# Fitting a minibinder to ribosomal protein bS20

How does a small protein grip a surface crowded with positive charge? The target here, small ribosomal subunit protein bS20, normally binds RNA, and its helices are rich in arginine and lysine. Acidic side chains are natural partners, but water competes for every charge, and a binder must also fit the surface between them.

Target sequence: MANHKSALKAARQSVLKRQRNRAARTRMRGQIKKLRQAVASGDNKLAVELLAPTISLLDRSAQSGTIHRNTAGRTKSRLTRHVNNMAAPTTSA

Starting minibinder: SEEEIKKKIREIRERLMKLRNAPEEVIALAIVEAFAEVGLPPDYSSPKKKEIYDKAINYMLNVVEMGEDPEDTDLSIADTFEYVRENL

The two are predicted to dock like this:
């Protein structure tokens, strides 16, 4: 009983504290969304232009503690691969 | 044992992803319960420990919000548990 009430209080407090970084998370997700949309629409020039700023924002987000550094690393790797596959698509993929 | 850990993480991922459209407080409660299941129940006995668990819950909420690839998501869950273990 006390552990359940304590768990609820802990979860609520963490969510409230997380709201202080909402603007940073929204900026990060918005930048990722722009890059994903450029990839999905086949706009290779835009995707290439957005890649470096998106990687830079993910790195800063990891350094500030907005996201875990390994989560940032996996996201950067996947986005880079998607962009590279646009520029030289192959049938093997 | 390694297989058991991977299965537990997969089960936690599946549970959390079913909740990804729920209010963040509901997801966060499920995250706290997942920490308890792996022997890392939140500990707010000091400001340092509170900060560790606040960050860990934040990382997990980001995983749920951003998670697309199941294997990457499982790795991110494992990373978050390790973050807590490293700082205890």
């Amino acid at each position: 009983m006390a552990n359940h009430k304590s768990a609820l209080k802990a979860a609520r407090q963490s969510v409230l504290k997380r709201q202080r970084n909402r603007a940073a998370r929204t900026r990060m997700r918005g930048q990722i969304k722009k890059l994903r949309q450029a990839v999905a629409s086949g706009d290779n020039k835009l995707a290439v232009e957005l890649l470096a700023p998106t990687i830079s924002l993910l790195d800063r987000s990891a350094q500030s503690g907005t996201i875990h550094r390994n989560t940032a690393g996996r996201t950067k790797s996947r986005l880079t691969r998607h962009v590279n596959n646009m520029a030289a698509p192959t049938t093997s993929a | 044992s390694e297989e058991e850990i991977k299965k537990k993480i997969r089960e936690i991922r599946e549970r959390l992803m079913k909740l990804r459209n729920a209010p963040e407080e509901v997801i966060a409660l499920a995250i706290v319960e997942a920490f308890a299941e792996v022997g890392l129940p939140p500990d707010y006995s000091s400001p340092k420990k509170k900060e560790i668990y606040d960050k860990a819950i934040n990382y997990m909420l980001n995983v749920v919000e951003m998670g697309e690839d199941p294997e990457d998501t499982d790795l991110s869950i494992a990373d978050t548990f390790e973050y807590v273990r490293e700082n205890l």

Every structure and binding effect below comes from computer prediction, and none is a measurement. Each variant mutates the binder and is compared with the working design, the best one so far.

## 1. Positions 29, 75 and 79

This variant has tryptophan in place of Leu29, glutamate in place of Leu75 and threonine in place of Asp79. On the target, Leu29 packs against His4, Ala7 and Leu8, Leu75 against Arg74, and Asp79 engages His68, Asn70 and Arg74.

Predicted target engagement is sharply reduced. No reliable bound arrangement emerges, so the damage cannot be traced to one mutation.

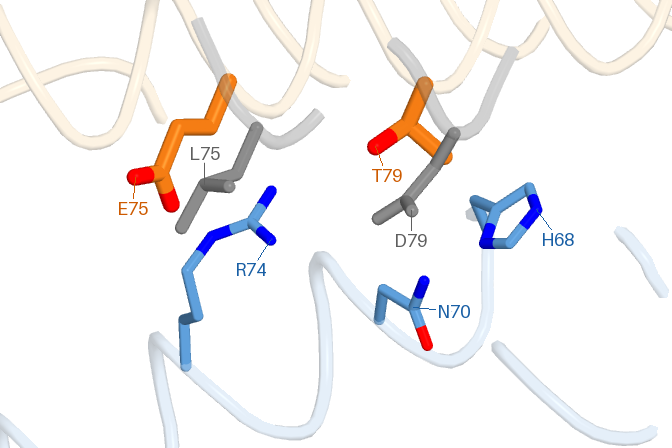
Thr79 and Glu75 near target His68, Asn70 and Arg74, with old side chains gray, new ones orange and target residues blue. In every panel, a dashed line is a polar contact in that particular model; the discussion ignores those that don't recur across predictions.

## 2. Position 72

Next comes alanine in place of Asp72, which lies against target Arg74 and forms a salt bridge with Arg78.

With this mutation, predicted affinity falls. Alanine only grazes the two arginines, and the missing charge pair is the likely cost.

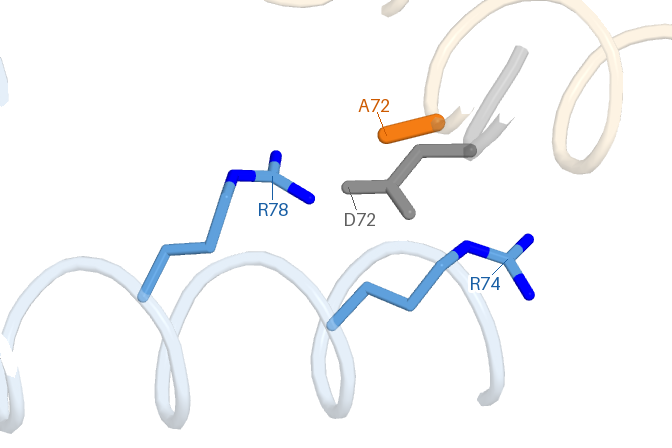
Alanine in place of Asp72, beside target Arg74 and Arg78.

## 3. Positions 24, 59 and 66

Here serine stands in place of Glu24, tryptophan in place of Tyr59 and glutamine in place of Met66. Glu24 contacts target Val15, Arg18 and Gln19, Tyr59 rests on Ile67 and His68, and Met66 on Met28.

The variant shows a computed loss in affinity. The binder shifts, Ser24 gives up a salt bridge, and Gln66 leaves target Met28 for Arg25 and Arg29. These losses may outweigh a new hydrogen bond from Trp59 to the target's Gly65 backbone.

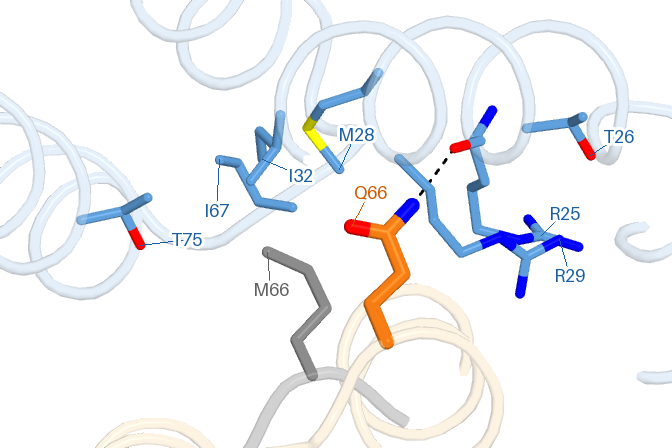
Glutamine in place of Met66, with target Arg25, Met28, Arg29 and Ile32.

## 4. Positions 29, 54 and 59

This variant puts valine in place of Leu29, lysine in place of Asp54 and leucine in place of Tyr59. Leu29 and Tyr59 pack as described above, while Asp54 hydrogen-bonds to target Ser14 and pairs with Lys17.

These mutations are predicted to hinder binding severely. Val29 retains only target Leu8, Leu59 only Ile67, and Lys54 cannot pair with Lys17. Thinner packing and reversed charge may both contribute.

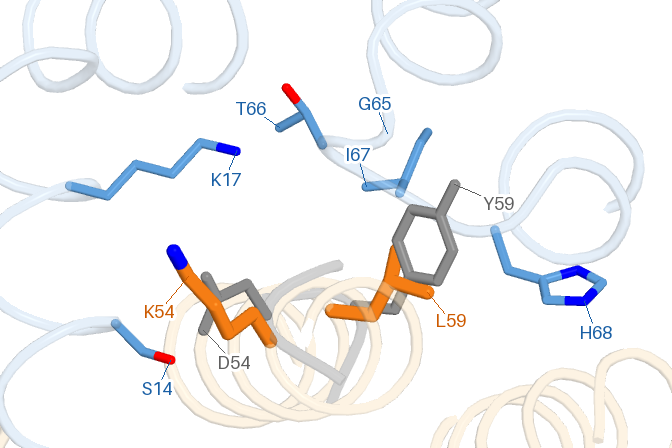
Lys54 and Leu59, with target Ser14, Lys17, Ile67 and His68.

## 5. Positions 59 and 75

Now aspartate goes in place of Tyr59, which covers target Ile67 and His68, and glutamate in place of Leu75, the neighbor of target Arg74.

Calculations indicate that the pair strongly disfavors complex formation, and they yield no trustworthy pose. Even on a basic target, acids may be poor substitutes for side chains that pack.

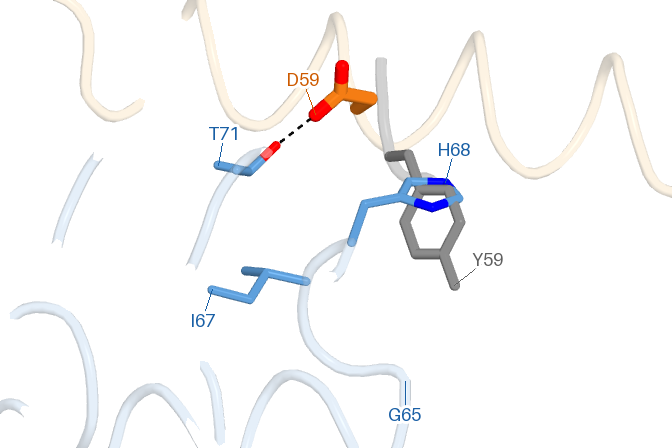
Aspartate in place of Tyr59, near target Gly65, Ile67 and His68.

## 6. Positions 44, 72 and 75

The mutations are phenylalanine in place of Tyr44, tyrosine in place of Asp72 and phenylalanine in place of Leu75. Tyr44 hydrogen-bonds to target Ala10 and Ser14, Asp72 pairs with Arg78, and Leu75 leans on Arg74.

Modelled engagement is greatly reduced. All three rings pack against the target, but Phe44 lacks the hydrogen-bonding hydroxyl and Tyr72 lacks the charge. Added bulk apparently does not repay those losses.

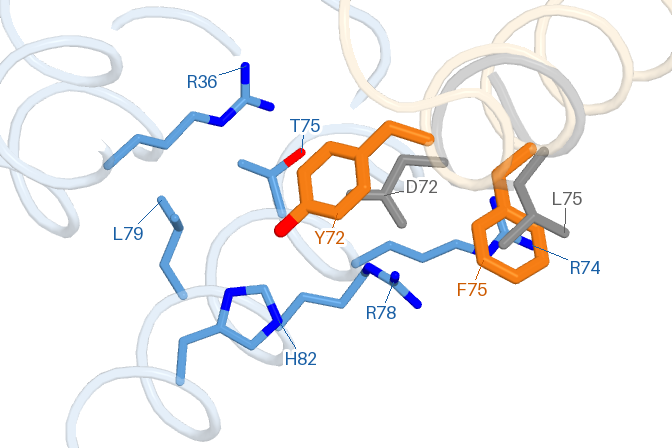
Tyr72 and Phe75 near target Arg74, Thr75 and Arg78, with the old binder overlaid on the new pose.

## 7. Position 24

This variant carries leucine in place of Glu24, which touches target Val15 and Gln19 and forms a salt bridge with Arg18.

The binder's expected affinity drops. Leu24 finds target Leu16, but the pose moves and binder Glu25 loses its bridge to Arg12. One hydrophobic contact seems a poor trade for these charge pairs.

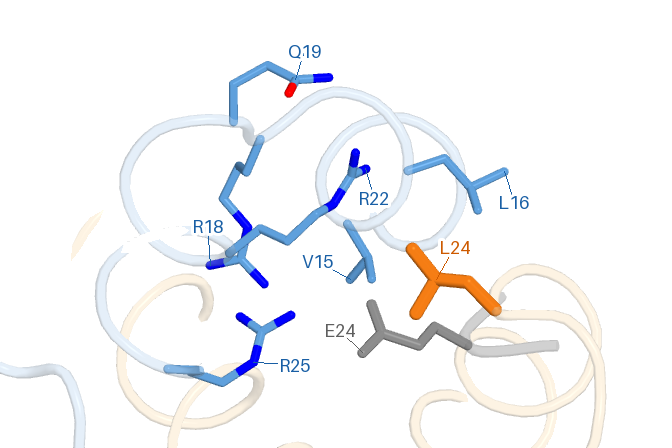
Leucine in place of Glu24, with target Val15, Leu16, Arg18 and Gln19.

## 8. Positions 59, 66 and 67

Here tryptophan goes in place of Tyr59, isoleucine in place of Met66 and serine in place of Gly67. Tyr59 sits on target Ile67 and His68, Met66 sits on Met28, and Gly67 has no lasting contact.

The result is a predicted gain in affinity, and this becomes the working design. Trp59 keeps its packing and hydrogen-bonds to the target's Gly65 backbone. Ile66 covers target Met28 and Ile32 while its backbone bonds to Arg36, which Ser67 just brushes. The binder also shifts, pairing Glu24 with target Arg22 and Arg25.

Fuller hydrophobic coverage is a plausible reason, but no mutation is isolated, and Trp59 also appears in the unsuccessful variant 3.

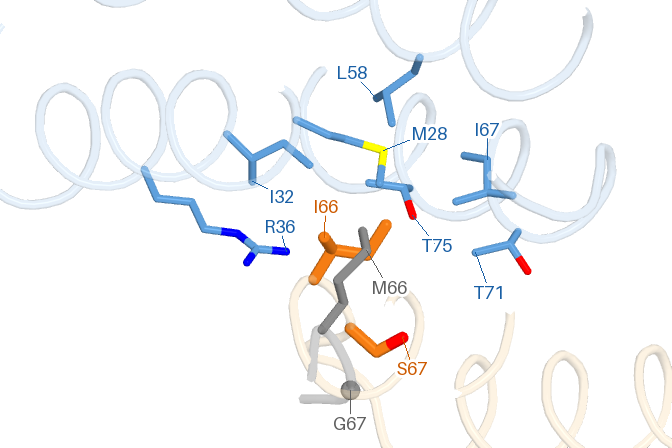
Ile66 and Ser67, with target Met28, Ile32 and Arg36.

## 9. Positions 24, 65 and 75

This variant has glutamine in place of Glu24, phenylalanine in place of Glu65 and phenylalanine in place of Leu75. Glu24 pairs with target Arg22 and Arg25, Glu65 pairs with Arg29, and Leu75 packs against Arg74.

The combination is predicted to be roughly neutral for binding and is not kept. Gln24 hydrogen-bonds to target Arg25, Phe65 lies along Arg25 and Arg29, and Phe75 stays on Arg74. Arginine offers a flat face and a hydrocarbon stem, so packing may offset the lost salt bridges.

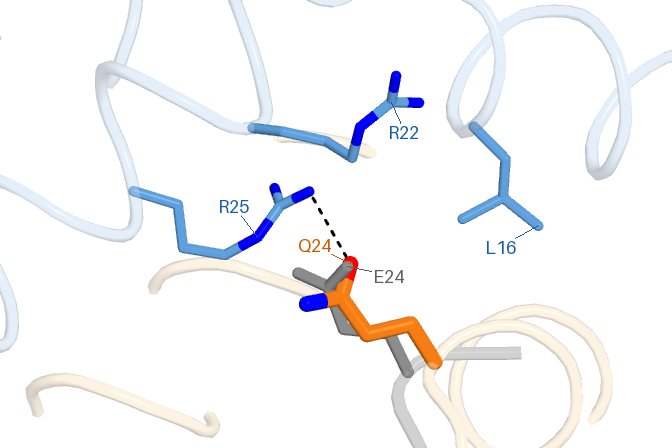
Glutamine in place of Glu24, with target Leu16, Arg22 and Arg25.

## 10. Positions 36 and 66

Glutamate goes in place of both Ala36, which grazes target His4, and Ile66, which covers target Met28 and Ile32.

By calculation, the pair disfavors the complex. Glu36 skims target Ala7, while Glu66 bridges to Arg25 and Arg29 in a shifted pose. Like glutamine earlier, it abandons the hydrophobic patch, which probably matters more than the added charge.

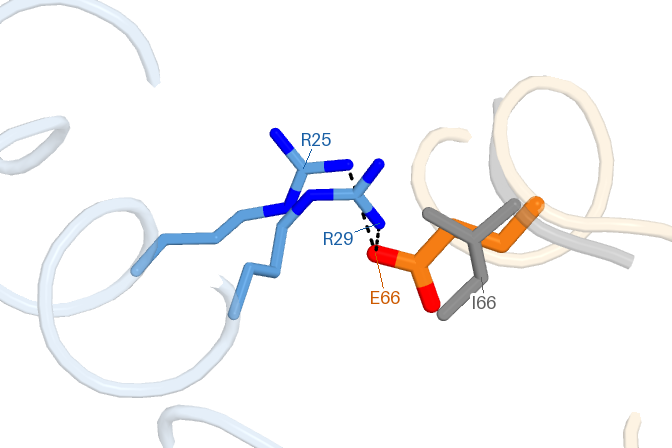
Glutamate in place of Ile66 near target Arg25 and Arg29, with the old binder overlaid on the new pose.

## 11. Position 33

The mutation is aspartate in place of Glu33, which scarcely reaches target Leu8.

Predicted engagement is reduced. Asp33 gains a salt bridge to target Arg12, so the contacts do not explain the result. Aspartate's weaker preference for helices is one possibility.

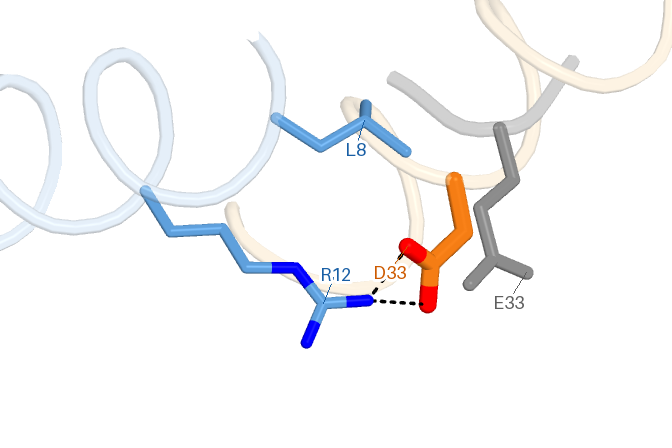
Aspartate in place of Glu33, with target Leu8 and Arg12.

## 12. Position 55

Next is glutamine in place of Lys55, which makes only glancing contact with target Gly65.

Computed affinity rises, making this the working design. Gln55 hydrogen-bonds to the target's Gly65 backbone, although some contacts elsewhere lapse. The new bond probably helps, as may removing a positive charge near a basic target.

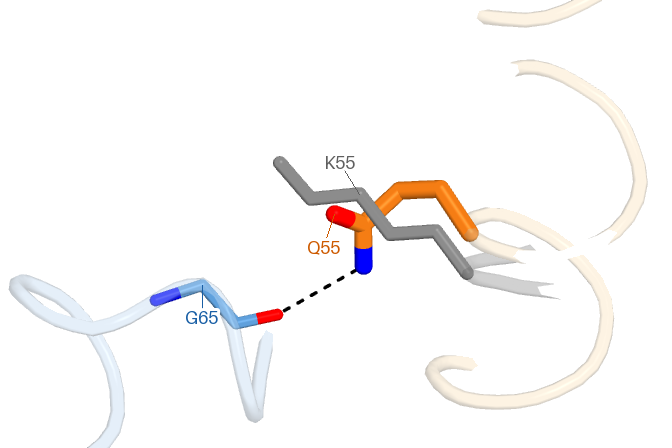
Glutamine in place of Lys55, beside target Gly65.

## 13. Position 46

This variant has threonine in place of Ser46, a loop residue without consistent target contact.

Predicted affinity is essentially unchanged, and the working design stays. Thr46 also sits clear of the target, which presumably explains the indifference.

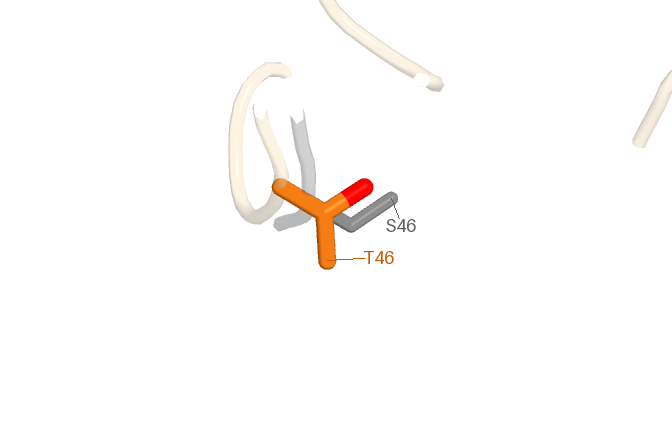
Threonine in place of Ser46, with no target residue close enough to draw.

## 14. Positions 25, 68 and 76

Here arginine stands in place of Glu25, leucine in place of Glu68 and threonine in place of Ser76. Glu25 grazes target Arg22, Glu68 pairs with Arg36 and contacts Arg78 and His82, and Ser76 hydrogen-bonds to Thr71 and Arg74.

The set is expected to hinder binding badly. Thr76 keeps its hydrogen bonds, but binder Arg25 finds no partner, Leu68 makes only faint contacts, and the pose shifts. Losing two acids while adding a base is the likely problem.

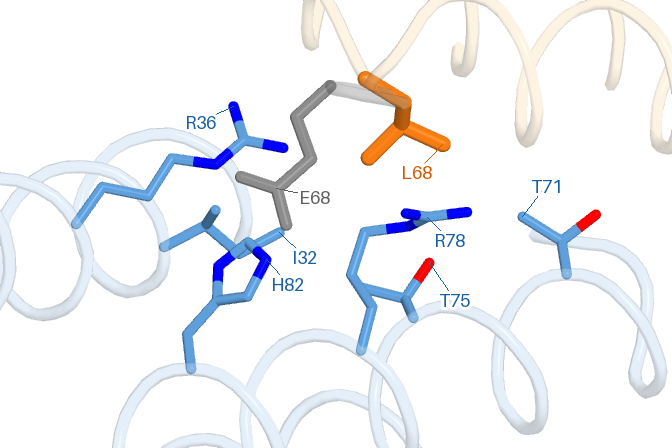
Leucine in place of Glu68, with target Ile32, Arg36, Arg78 and His82.

## 15. Positions 55 and 75

Now alanine goes in place of Gln55, which bonds to target Gly65, and tyrosine in place of Leu75, which rests on target Arg74.

Modelling indicates that this strongly disfavors the complex. Tyr75 keeps its packing, but Ala55 loses contact, and the shifted binder's Asn58 and Leu61 release target Arg25. The missing backbone bond may contribute, though the tyrosine cannot be cleared.

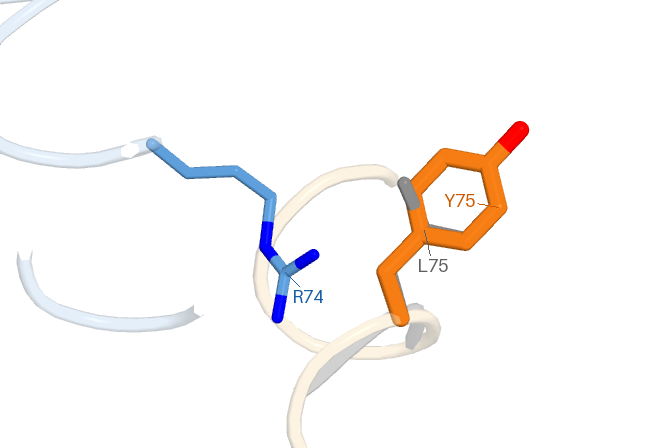
Tyrosine in place of Leu75 beside target Arg74, with the old binder overlaid on the new pose.

## 16. Positions 24 and 58

The mutations are aspartate in place of Glu24, partner of target Arg22 and Arg25, and glutamine in place of Asn58, which packs against target Asn21 and hydrogen-bonds to Arg25.

Computed engagement is much reduced. Asp24 keeps both bridges, while Gln58 bonds to target Asn21 and Gly65 instead of Arg25. Binder residues Leu61, Asn62 and Glu65 each lose a packing contact, suggesting that the changed lengths disturb a close fit.

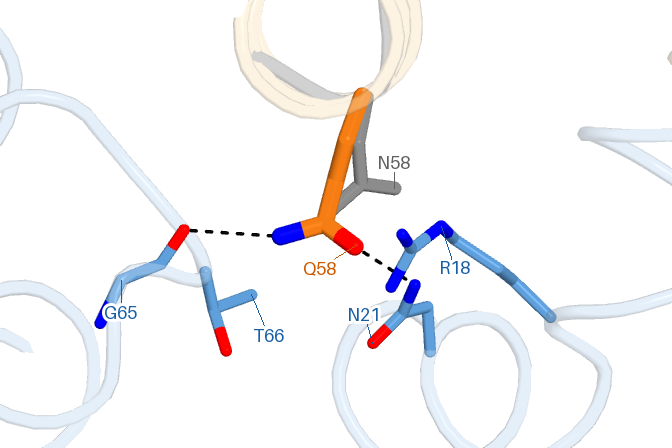
Glutamine in place of Asn58 near target Asn21, Gly65 and Thr66, with the old binder overlaid on the new pose.

## 17. Positions 32 and 76

This variant puts lysine in place of Val32, by now out of steady contact, and asparagine in place of Ser76, which hydrogen-bonds to target Thr71 and Arg74.

Predicted affinity goes up, and both mutations are kept. Asn76 preserves the hydrogen bonds and adds packing against target Thr71, while Lys32 stays off the target. The snugger fit may be responsible, though Lys32 could act indirectly.

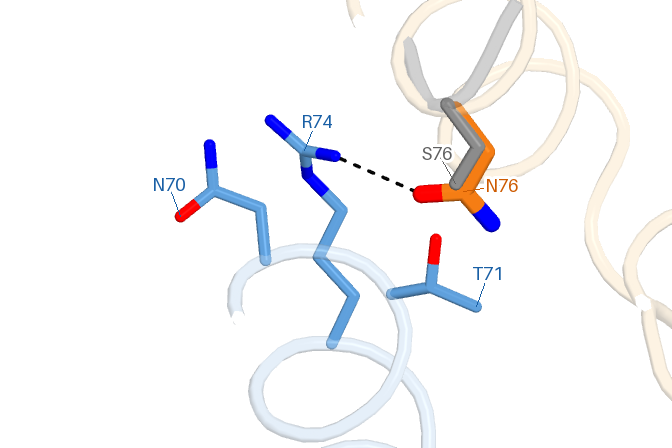
Asparagine in place of Ser76, with target Asn70, Thr71 and Arg74.

## What this target wants

Variant 17 is the best design overall, with far stronger predicted binding than the start. It carries Lys32, Gln55, Trp59, Ile66, Ser67 and Asn76.

Final sequence: SEEEIKKKIREIRERLMKLRNAPEEVIALAIKEAFAEVGLPPDYSSPKKKEIYDQAINWMLNVVEISEDPEDTDLNIADTFEYVRENL

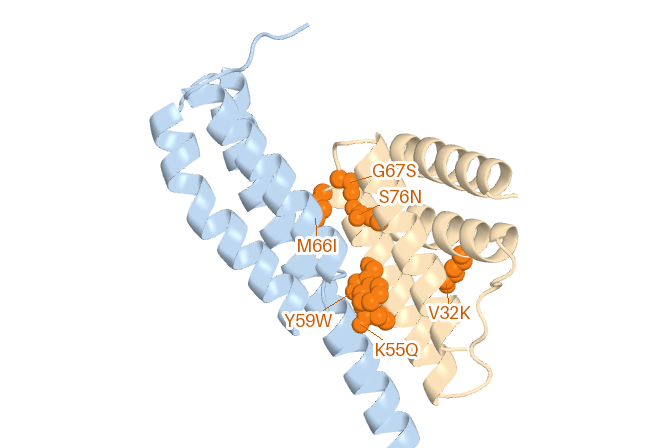
The final complex, with the target pale blue, the binder pale orange and side chains that differ from the start as orange spheres.

The predictions favor hydrophobic packing surrounded by well-placed polar groups, mostly from the binder's third and fourth helices. That means a large aromatic at position 59 over target Ile67 and His68, and a nonpolar side chain at 66 over Met28 and Ile32. Neutral amides at 55, 58, 62 and 76 supply hydrogen bonds to the target's Gly65, Arg25, Thr66, Thr71 and Arg74. Binder Leu61 and Leu75 pack against target Arg25 and Arg74.

Acids at binder positions 24, 25, 65, 68, 69, 72 and 79 meet the target's arginines. Single mutations support those at 24 and 72, although 24 and 65 can go neutral together in one combination.

The predictions argue against removing the acid at 72 and, less directly, against acids at packing positions 59, 66 and 75 or new positive charges facing the target. On this surface, an extra salt bridge does not by itself mean better predicted binding.